User: A lone histidine sits among the aliphatic and charged side chains of a site on a DUF3820 family protein from Gammaproteobacteria. What suits this surface?

The target: MYTKEHLLQLVQMTMPFGKYQGKRICDIPEEYLLWMQKKGFPQGRLGDLLAMMLEIRIHGVEDVLLPLKKAYPAKLIQPAAKGTH

The starting minibinder: SDEEDLRTIQKFYAAAIALGGEVNRLKRAVRAAERDGDKRTLRKSKRELKEWQGKYAAVATPVKAFLKMNVASI

Folding the sequences together gives this model.
Amino acid sequence: MYTKEHLLQLVQMTMPFGKYQGKRICDIPEEYLLWMQKKGFPQGRLGDLLAMMLEIRIHGVEDVLLPLKKAYPAKLIQPAAKGTH
Amino acid sequence: SDEEDLRTIQKFYAAAIALGGEVNRLKRAVRAAERDGDKRTLRKSKRELKEWQGKYAAVATPVKAFLKMNVASI
């Protein structure tokens, strides 16, 4: 069961590595999330958020994120690329 | 009260996930019926799709409202 904090982080946290480094978790395409699931999601909060985002995309419920995306637009979010490791 | 509201929203979110999955299944059924030229199945699937999209909206709307109200407090 996902919390409000997890939903908020989908629109605020950015991918720290890989093809979509610097993109918000909510902006990563379904195909890439499926590929990551097959490899195994990373441990910890990042992996939880990626799994949650995949669930949202597979079930077609992305519109529930709309109020958060409106409140926290992509250009106001600092990229995680500088904080990756 | 806040704990009770959170549990209620989590229930709506879980329902939205389940209903969204059903809506997606019906969208695929509509596309398959179109490809096959199966007019009876297409008509049935389109009717069911519309019905289930309404059910989805009914549970998704409270989740979106809750998140909108809680943005200012975060």
């Amino acid at each position: 069961m996902y919390t409000k904090e997890h939903l908020l982080q989908l629109v605020q946290m950015t991918m720290p590595f890989g093809k979509y480094q610097g993109k918000r978790i909510c902006d990563i395409p379904e195909e890439y999330l499926l590929w990551m699931q097959k490899k195994g999601f990373p441990q910890g909060r990042l992996g939880d958020l990626l799994a949650m985002m995949l669930e949202i995309r597979i079930h077609g419920v992305e519109d529930v994120l709309l109020p958060l995306k409106k409140a926290y637009p992509a250009k106001l979010i600092q990229p995680a690329a500088k904080g990756t490791h | 009260s806040d704990e009770e509201d959170l549990r209620t929203i989590q229930k709506f979110y879980a329902a939205a996930i389940a209903l969204g999955g059903e809506v997606n299944r019906l969208k695929r059924a509509v596309r398959a019926a179109e490809r096959d030229g199966d007019k009876r199945t297409l008509r049935k699937s389109k009717r069911e799709l519309k019905e289930w999209q309404g059910k989805y909206a009914a549970v998704a709307t409270p989740v979106k409202a809750f998140l909108k109200m809680n943005v200012a407090s975060i």

Model: The binder meets it with two helices, the first passing that histidine, target H59. Every structure here, and every gain, loss or tie, is a computational estimate rather than a measurement.

User: The first design swaps two binder residues, Y13V and L67E. Y13 rests on target Y2, and L67 on target L7 and L68. Improvement or regression?

Model: A predicted regression, with no reliable pose. Losing a ring or placing a charge among leucines could each be responsible. The start remains the baseline.

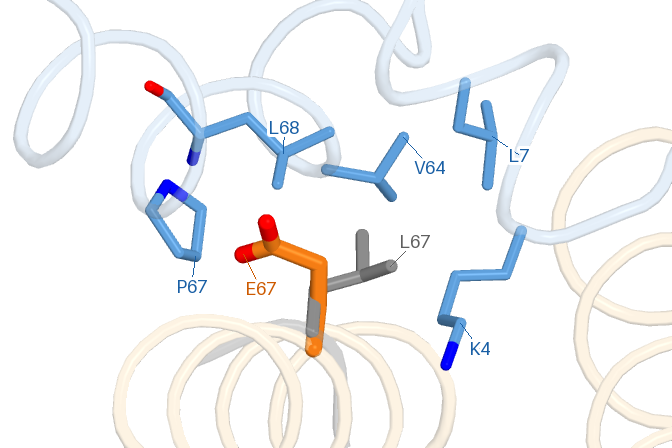
L67E overlaid on the earlier pose, with the old side chain gray, the new one orange, and target residues including L7 and L68 blue. The close-ups each come from a single predicted structure, whose polar contacts are dashed; only those that persist from model to model count as bonds in the text.

User: Binder I9 has no steady partner. Give me a call on I9F: keep, cut or indifferent?

Model: Keep; predicted binding improves, making this the baseline. The ring reaches target L7, probably covering hydrophobic surface that isoleucine misses.

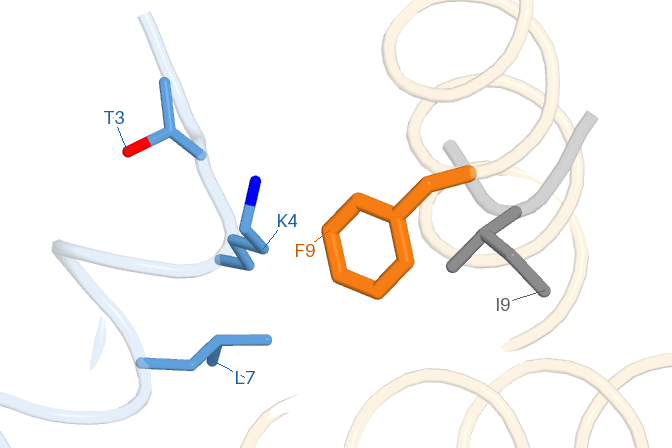
I9F beside target T3, K4 and L7.

User: Characterise N24Y with L67R. N24 grazes target I58, H59 and G60, while L67 meets the two target leucines.

Model: Very unfavourable: modelled binding suffers badly, and no dependable pose emerges. Charge at 67 is again a suspect, though the bulky tyrosine may contribute.

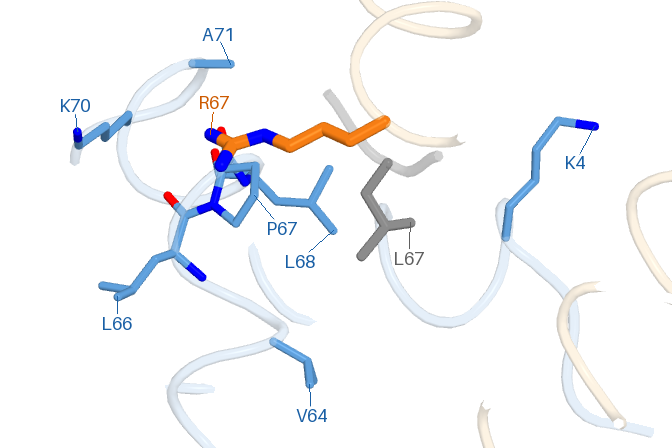
L67R overlaid on the earlier pose near target V64, P67 and L68.

User: Binder Q10 hydrogen-bonds to the backbone of target Y2; binder Y56 lies against target V61 and hydrogen-bonds to target D63. True or false: Q10W with Y56W changes binding very little.

Model: False; predicted binding deteriorates sharply. The binder's placement becomes uncertain. The tryptophans may crowd the interface or forfeit those hydrogen bonds.

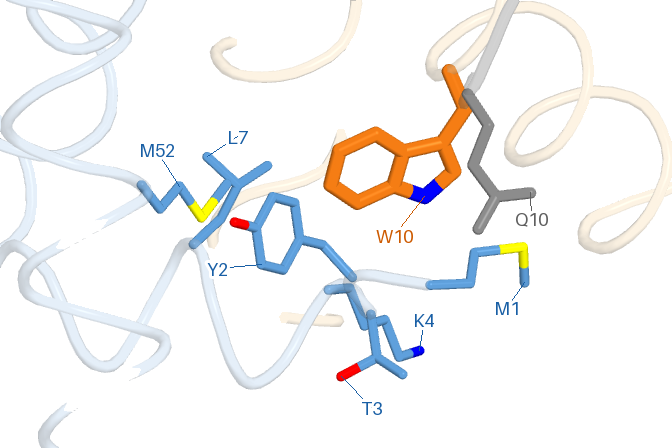
Q10W near target M1, Y2 and T3.

User: How would K68D change the interaction? K68 only brushes target P67.

Model: It likely wouldn't, by the prediction. Aspartate brushes the same proline, suggesting charge matters little at this edge. A backbone hydrogen bond between binder G21 and target H59 disappears without evident cost.

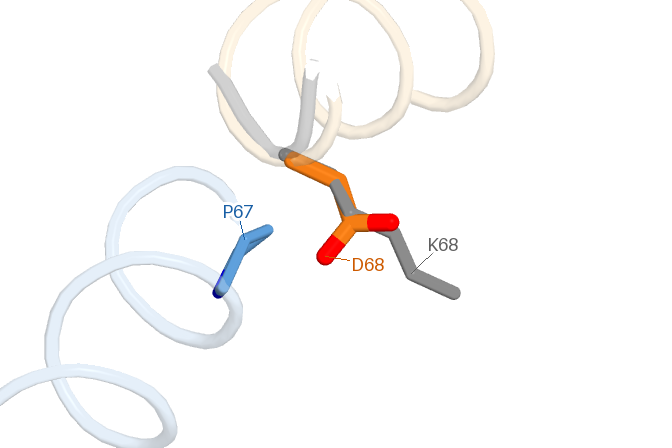
K68D beside target P67.

User: Is K64M with K68E an improvement or a regression? K64 forms a salt bridge with target D63 and contacts target V64 and P67; K68 skims that proline.

Model: Neither; it is predicted to perform on par. Methionine lies along target D63, V64, L66 and P67, perhaps replacing the bridge with packing, while glutamate stays peripheral. Ties leave the baseline unchanged.

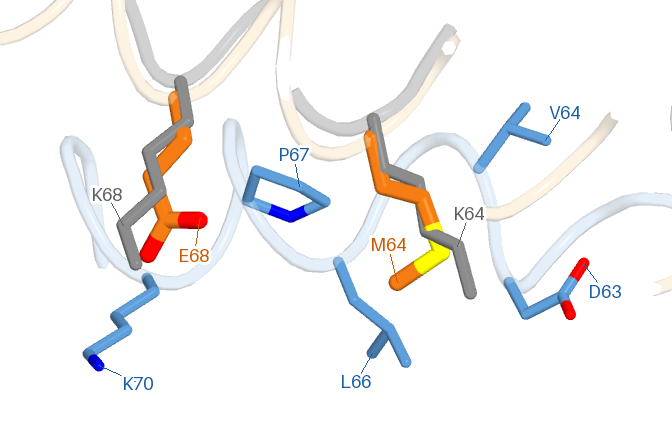
K64M and K68E near target D63, V64, L66 and P67.

User: Keep or cut F9I with N24Q? F9 contacts target L7, and N24 grazes target I58 through G60.

Model: Indifferent; computed binding is flat. Position 9 loses its contact and binder G21 its backbone bond, but glutamine settles against target H59 and G60, possibly compensating for the missing ring.

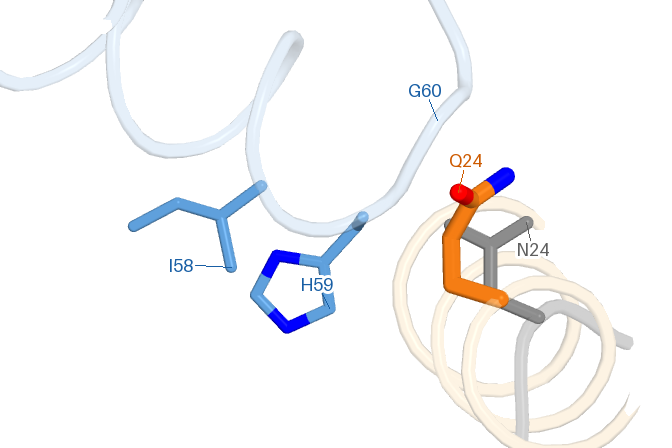
N24Q beside target I58, H59 and G60.

User: Characterise F9Y with I17H. F9 touches target L7, and I17 leans on target E55 and H59.

Model: Strongly unfavourable: predicted binding falls steeply, leaving no trustworthy pose. Both swaps put polar groups into hydrocarbon contacts, which may be costly, but their effects cannot be separated.

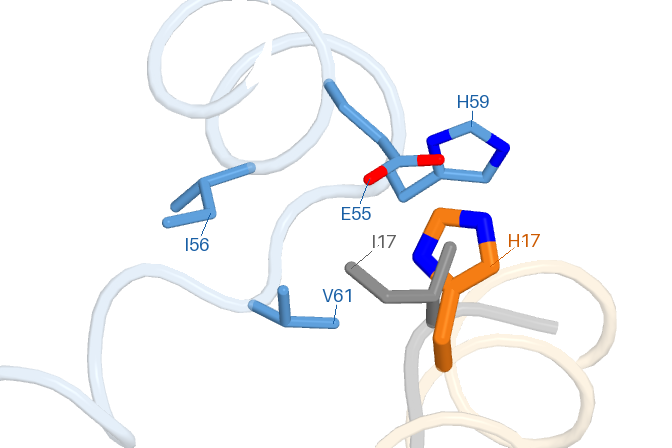
I17H overlaid on the earlier pose near target E55, H59 and V61.

User: True or false: L6N with I74Q makes little difference. L6 has no stable contact, and I74, at the binder's tail, skims target Y72.

Model: False; modelled binding improves, and both swaps join the baseline. N6 lightly touches target T3 and K4, Q74 grazes target L8 and Y72, and binder F9 gains target T3. Polar side chains may suit these margins, though such faint contacts explain little.

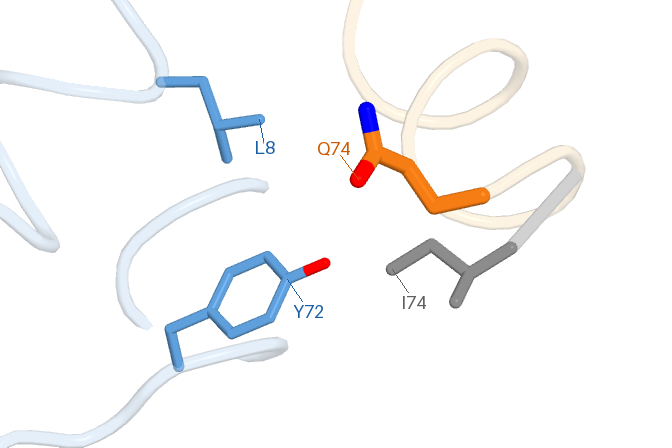
I74Q near target L8 and Y72.

User: How would G21H affect the interaction? G21 shares a backbone hydrogen bond with target H59.

Model: It is expected to weaken it. The new histidine rests against target H59, but the bond is gone. Glycine probably allows the backbones a closer approach.

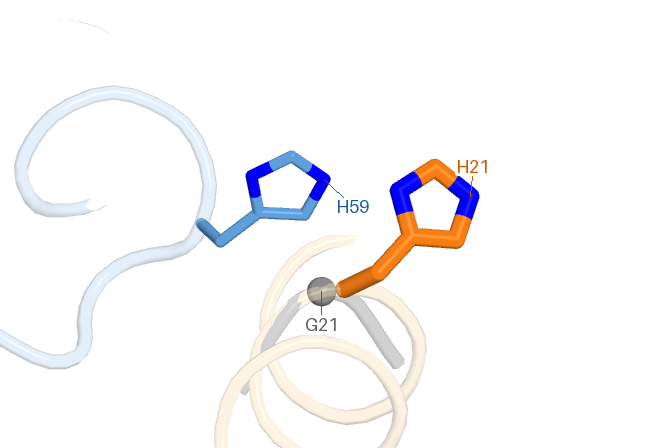
G21H beside target H59.

User: In this baseline, binder N24 hydrogen-bonds to the backbone of target I58, and binder N70 contacts target K4. Is N24Q with N70V an improvement or a regression?

Model: A predicted improvement, and the new baseline. Glutamine lies against target H59 and G60, and valine against target K4. Binder D5 now contacts that lysine, binder N6 bonds to its backbone, and binder F9 reaches target Y2. These gains may outweigh losing the G21 bond and the contacts of binder F66 and L67 with target K4 and L68, respectively. Neither swap earns sole credit.

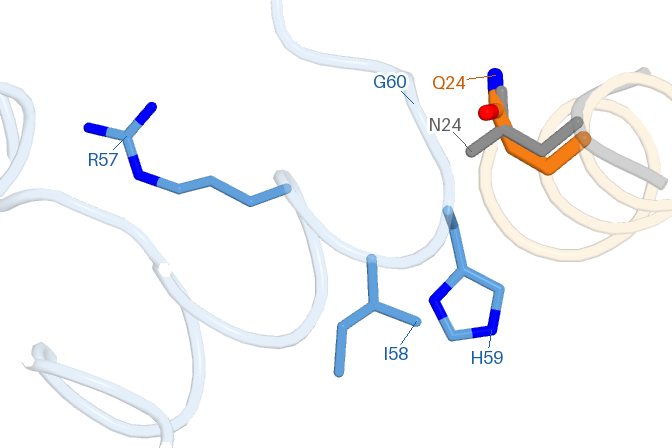
N24Q near target R57, I58, H59 and G60.

User: Your call on V63F? Binder V63 sits against target V64.

Model: Keep; computed binding improves, so the baseline takes it. Phenylalanine meets the same valine, as binder L67 now does, although binder F9 loses touch with target M52. The larger side chain plausibly fills the space better.

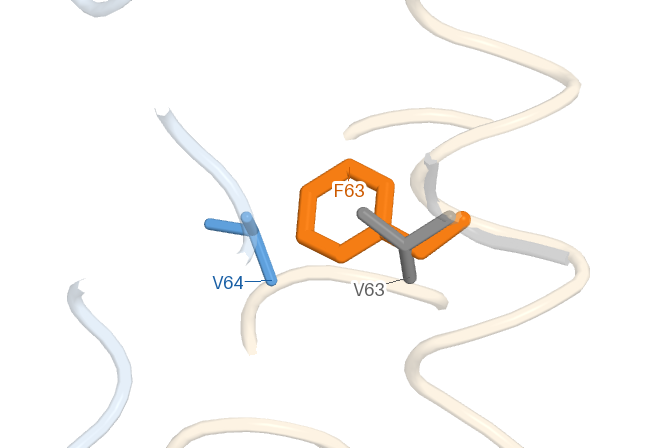
V63F against target V64.

User: Characterise Q24I, where glutamine rests on target H59 and G60.

Model: Neutral: predicted binding is unaltered. Isoleucine keeps both contacts, suggesting that they don't depend on the amide.

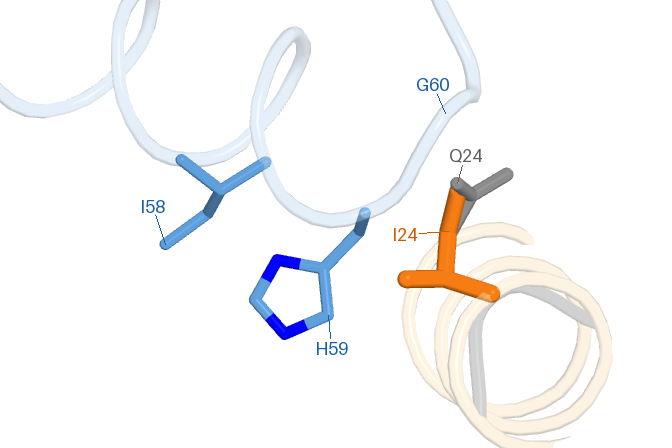
Q24I beside target I58, H59 and G60.

User: Binder F9 now spans target Y2, T3, K4 and L7. True or false: F9L changes binding very little.

Model: True, as modelled. Leucine retains all but target Y2 and seems to supply enough hydrophobic reach. Among other shifts, binder D5 gains a salt bridge with target K4, and binder F63 reaches target L7.

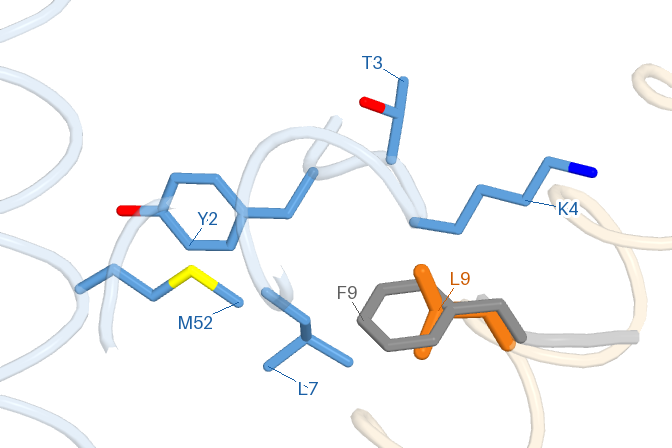
F9L among target Y2, T3, K4 and L7.

User: What would D5E do to the interaction? D5 lies against target K4.

Model: Likely nothing, according to the prediction. Glutamate keeps the contact and adds a salt bridge to that lysine. Charge pairs open to water often yield little, which may apply here.

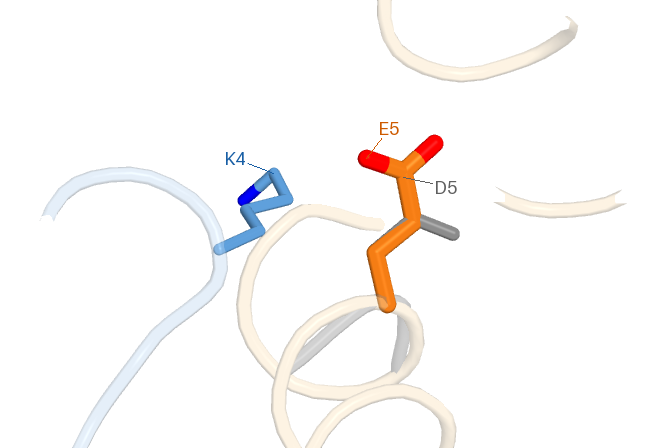
D5E beside target K4.

User: Is D5N with K68A an improvement or a regression? D5 contacts target K4, and K68 now rests on target P67.

Model: Neither; computed binding is level. Asparagine stays against the lysine, while alanine scarcely reaches the proline. Neither binder charge appears essential.

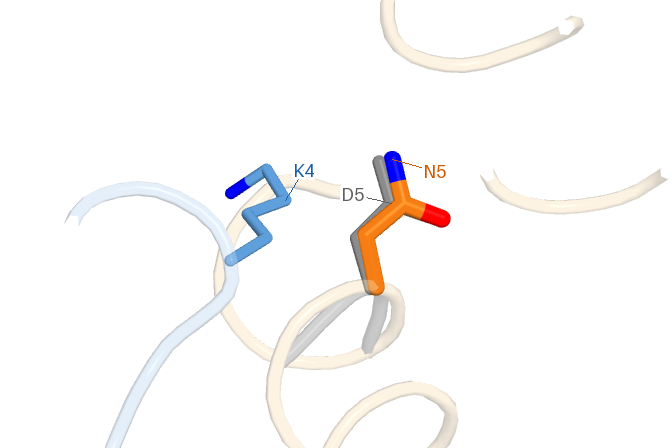
D5N beside target K4.

User: Keep or cut I17R with L67M? I17 meets target E55 and H59; L67 meets target L7 and V64.

Model: Indifferent; predicted binding is flat. Arginine preserves both contacts and forms a salt bridge with target E55, while methionine touches target K4, L7 and L68. Binder N6 gains a hydrogen bond to target K4, and the G21 backbone bond returns. Both long side chains may stand in for the old packing, or their effects may cancel.

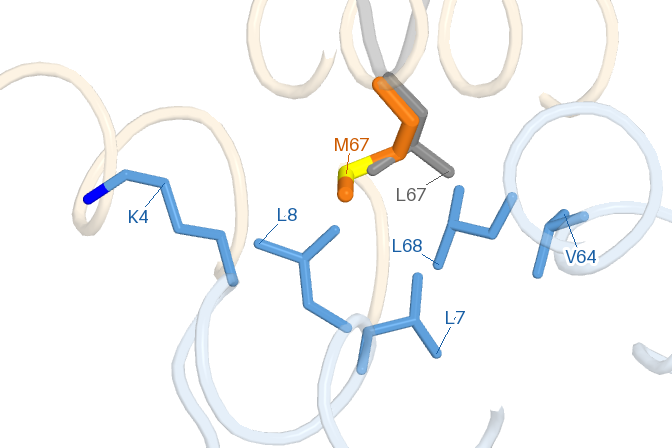
L67M among target K4, L7, V64 and L68.

User: Characterise F9D with I17H. F9 covers target Y2 through K4 and L7, while I17 touches target E55 and H59.

Model: Highly unfavourable: modelled binding suffers greatly, with no convincing pose. Aspartate probably fits poorly against a leucine, but both designs containing I17H fare badly, so position 9 cannot be singled out.

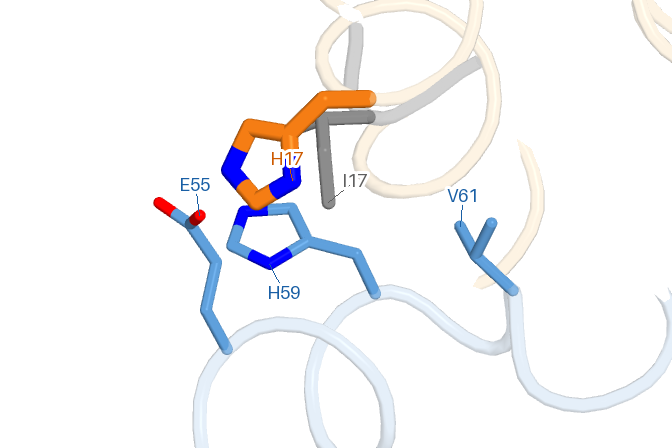
I17H overlaid on the earlier pose beside target E55, H59 and V61.

User: Which design comes out best overall?

Model: The one carrying L6N, I9F, N24Q, V63F, N70V and I74Q. It is predicted to bind far better than the start, with a confidently modelled interface.

Its sequence: SDEEDNRTFQKFYAAAIALGGEVQRLKRAVRAAERDGDKRTLRKSKRELKEWQGKYAAVATPFKAFLKMVVASQ

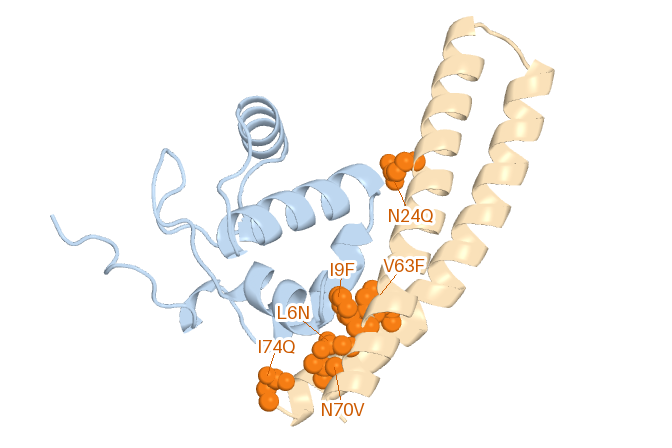
The final complex, with the target pale blue, the binder pale orange and side chains that differ from the start as orange spheres.

User: What does this target want from a binder?

Model: The predictions favor hydrophobic reach at two binder positions: phenylalanine or leucine at 9, against target L7 and its neighbours, and phenylalanine at 63, against target V64. Single swaps support both. Around target H59, they favor glycine at 21, glutamine or isoleucine at 24, and isoleucine at 17. Position 67 suits leucine, with methionine tolerated alongside arginine at 17.

The best model also retains binder Q10, Y13 and Y56, which combine packing with hydrogen bonds to target Y2, E55 and D63, respectively. Polar residues at 6 and 74 and valine at 70 are favored only on the evidence of paired swaps. The charge changes at 5, 64 and 68 make little predicted difference, and added salt bridges bring no clear gain.

The predictions argue against histidine at 21. Less certainly, because the swaps come in pairs, they also discourage charge at 67, aspartate or tyrosine at 9, histidine at 17, valine at 13, tyrosine at 24 and tryptophans at 10 and 56.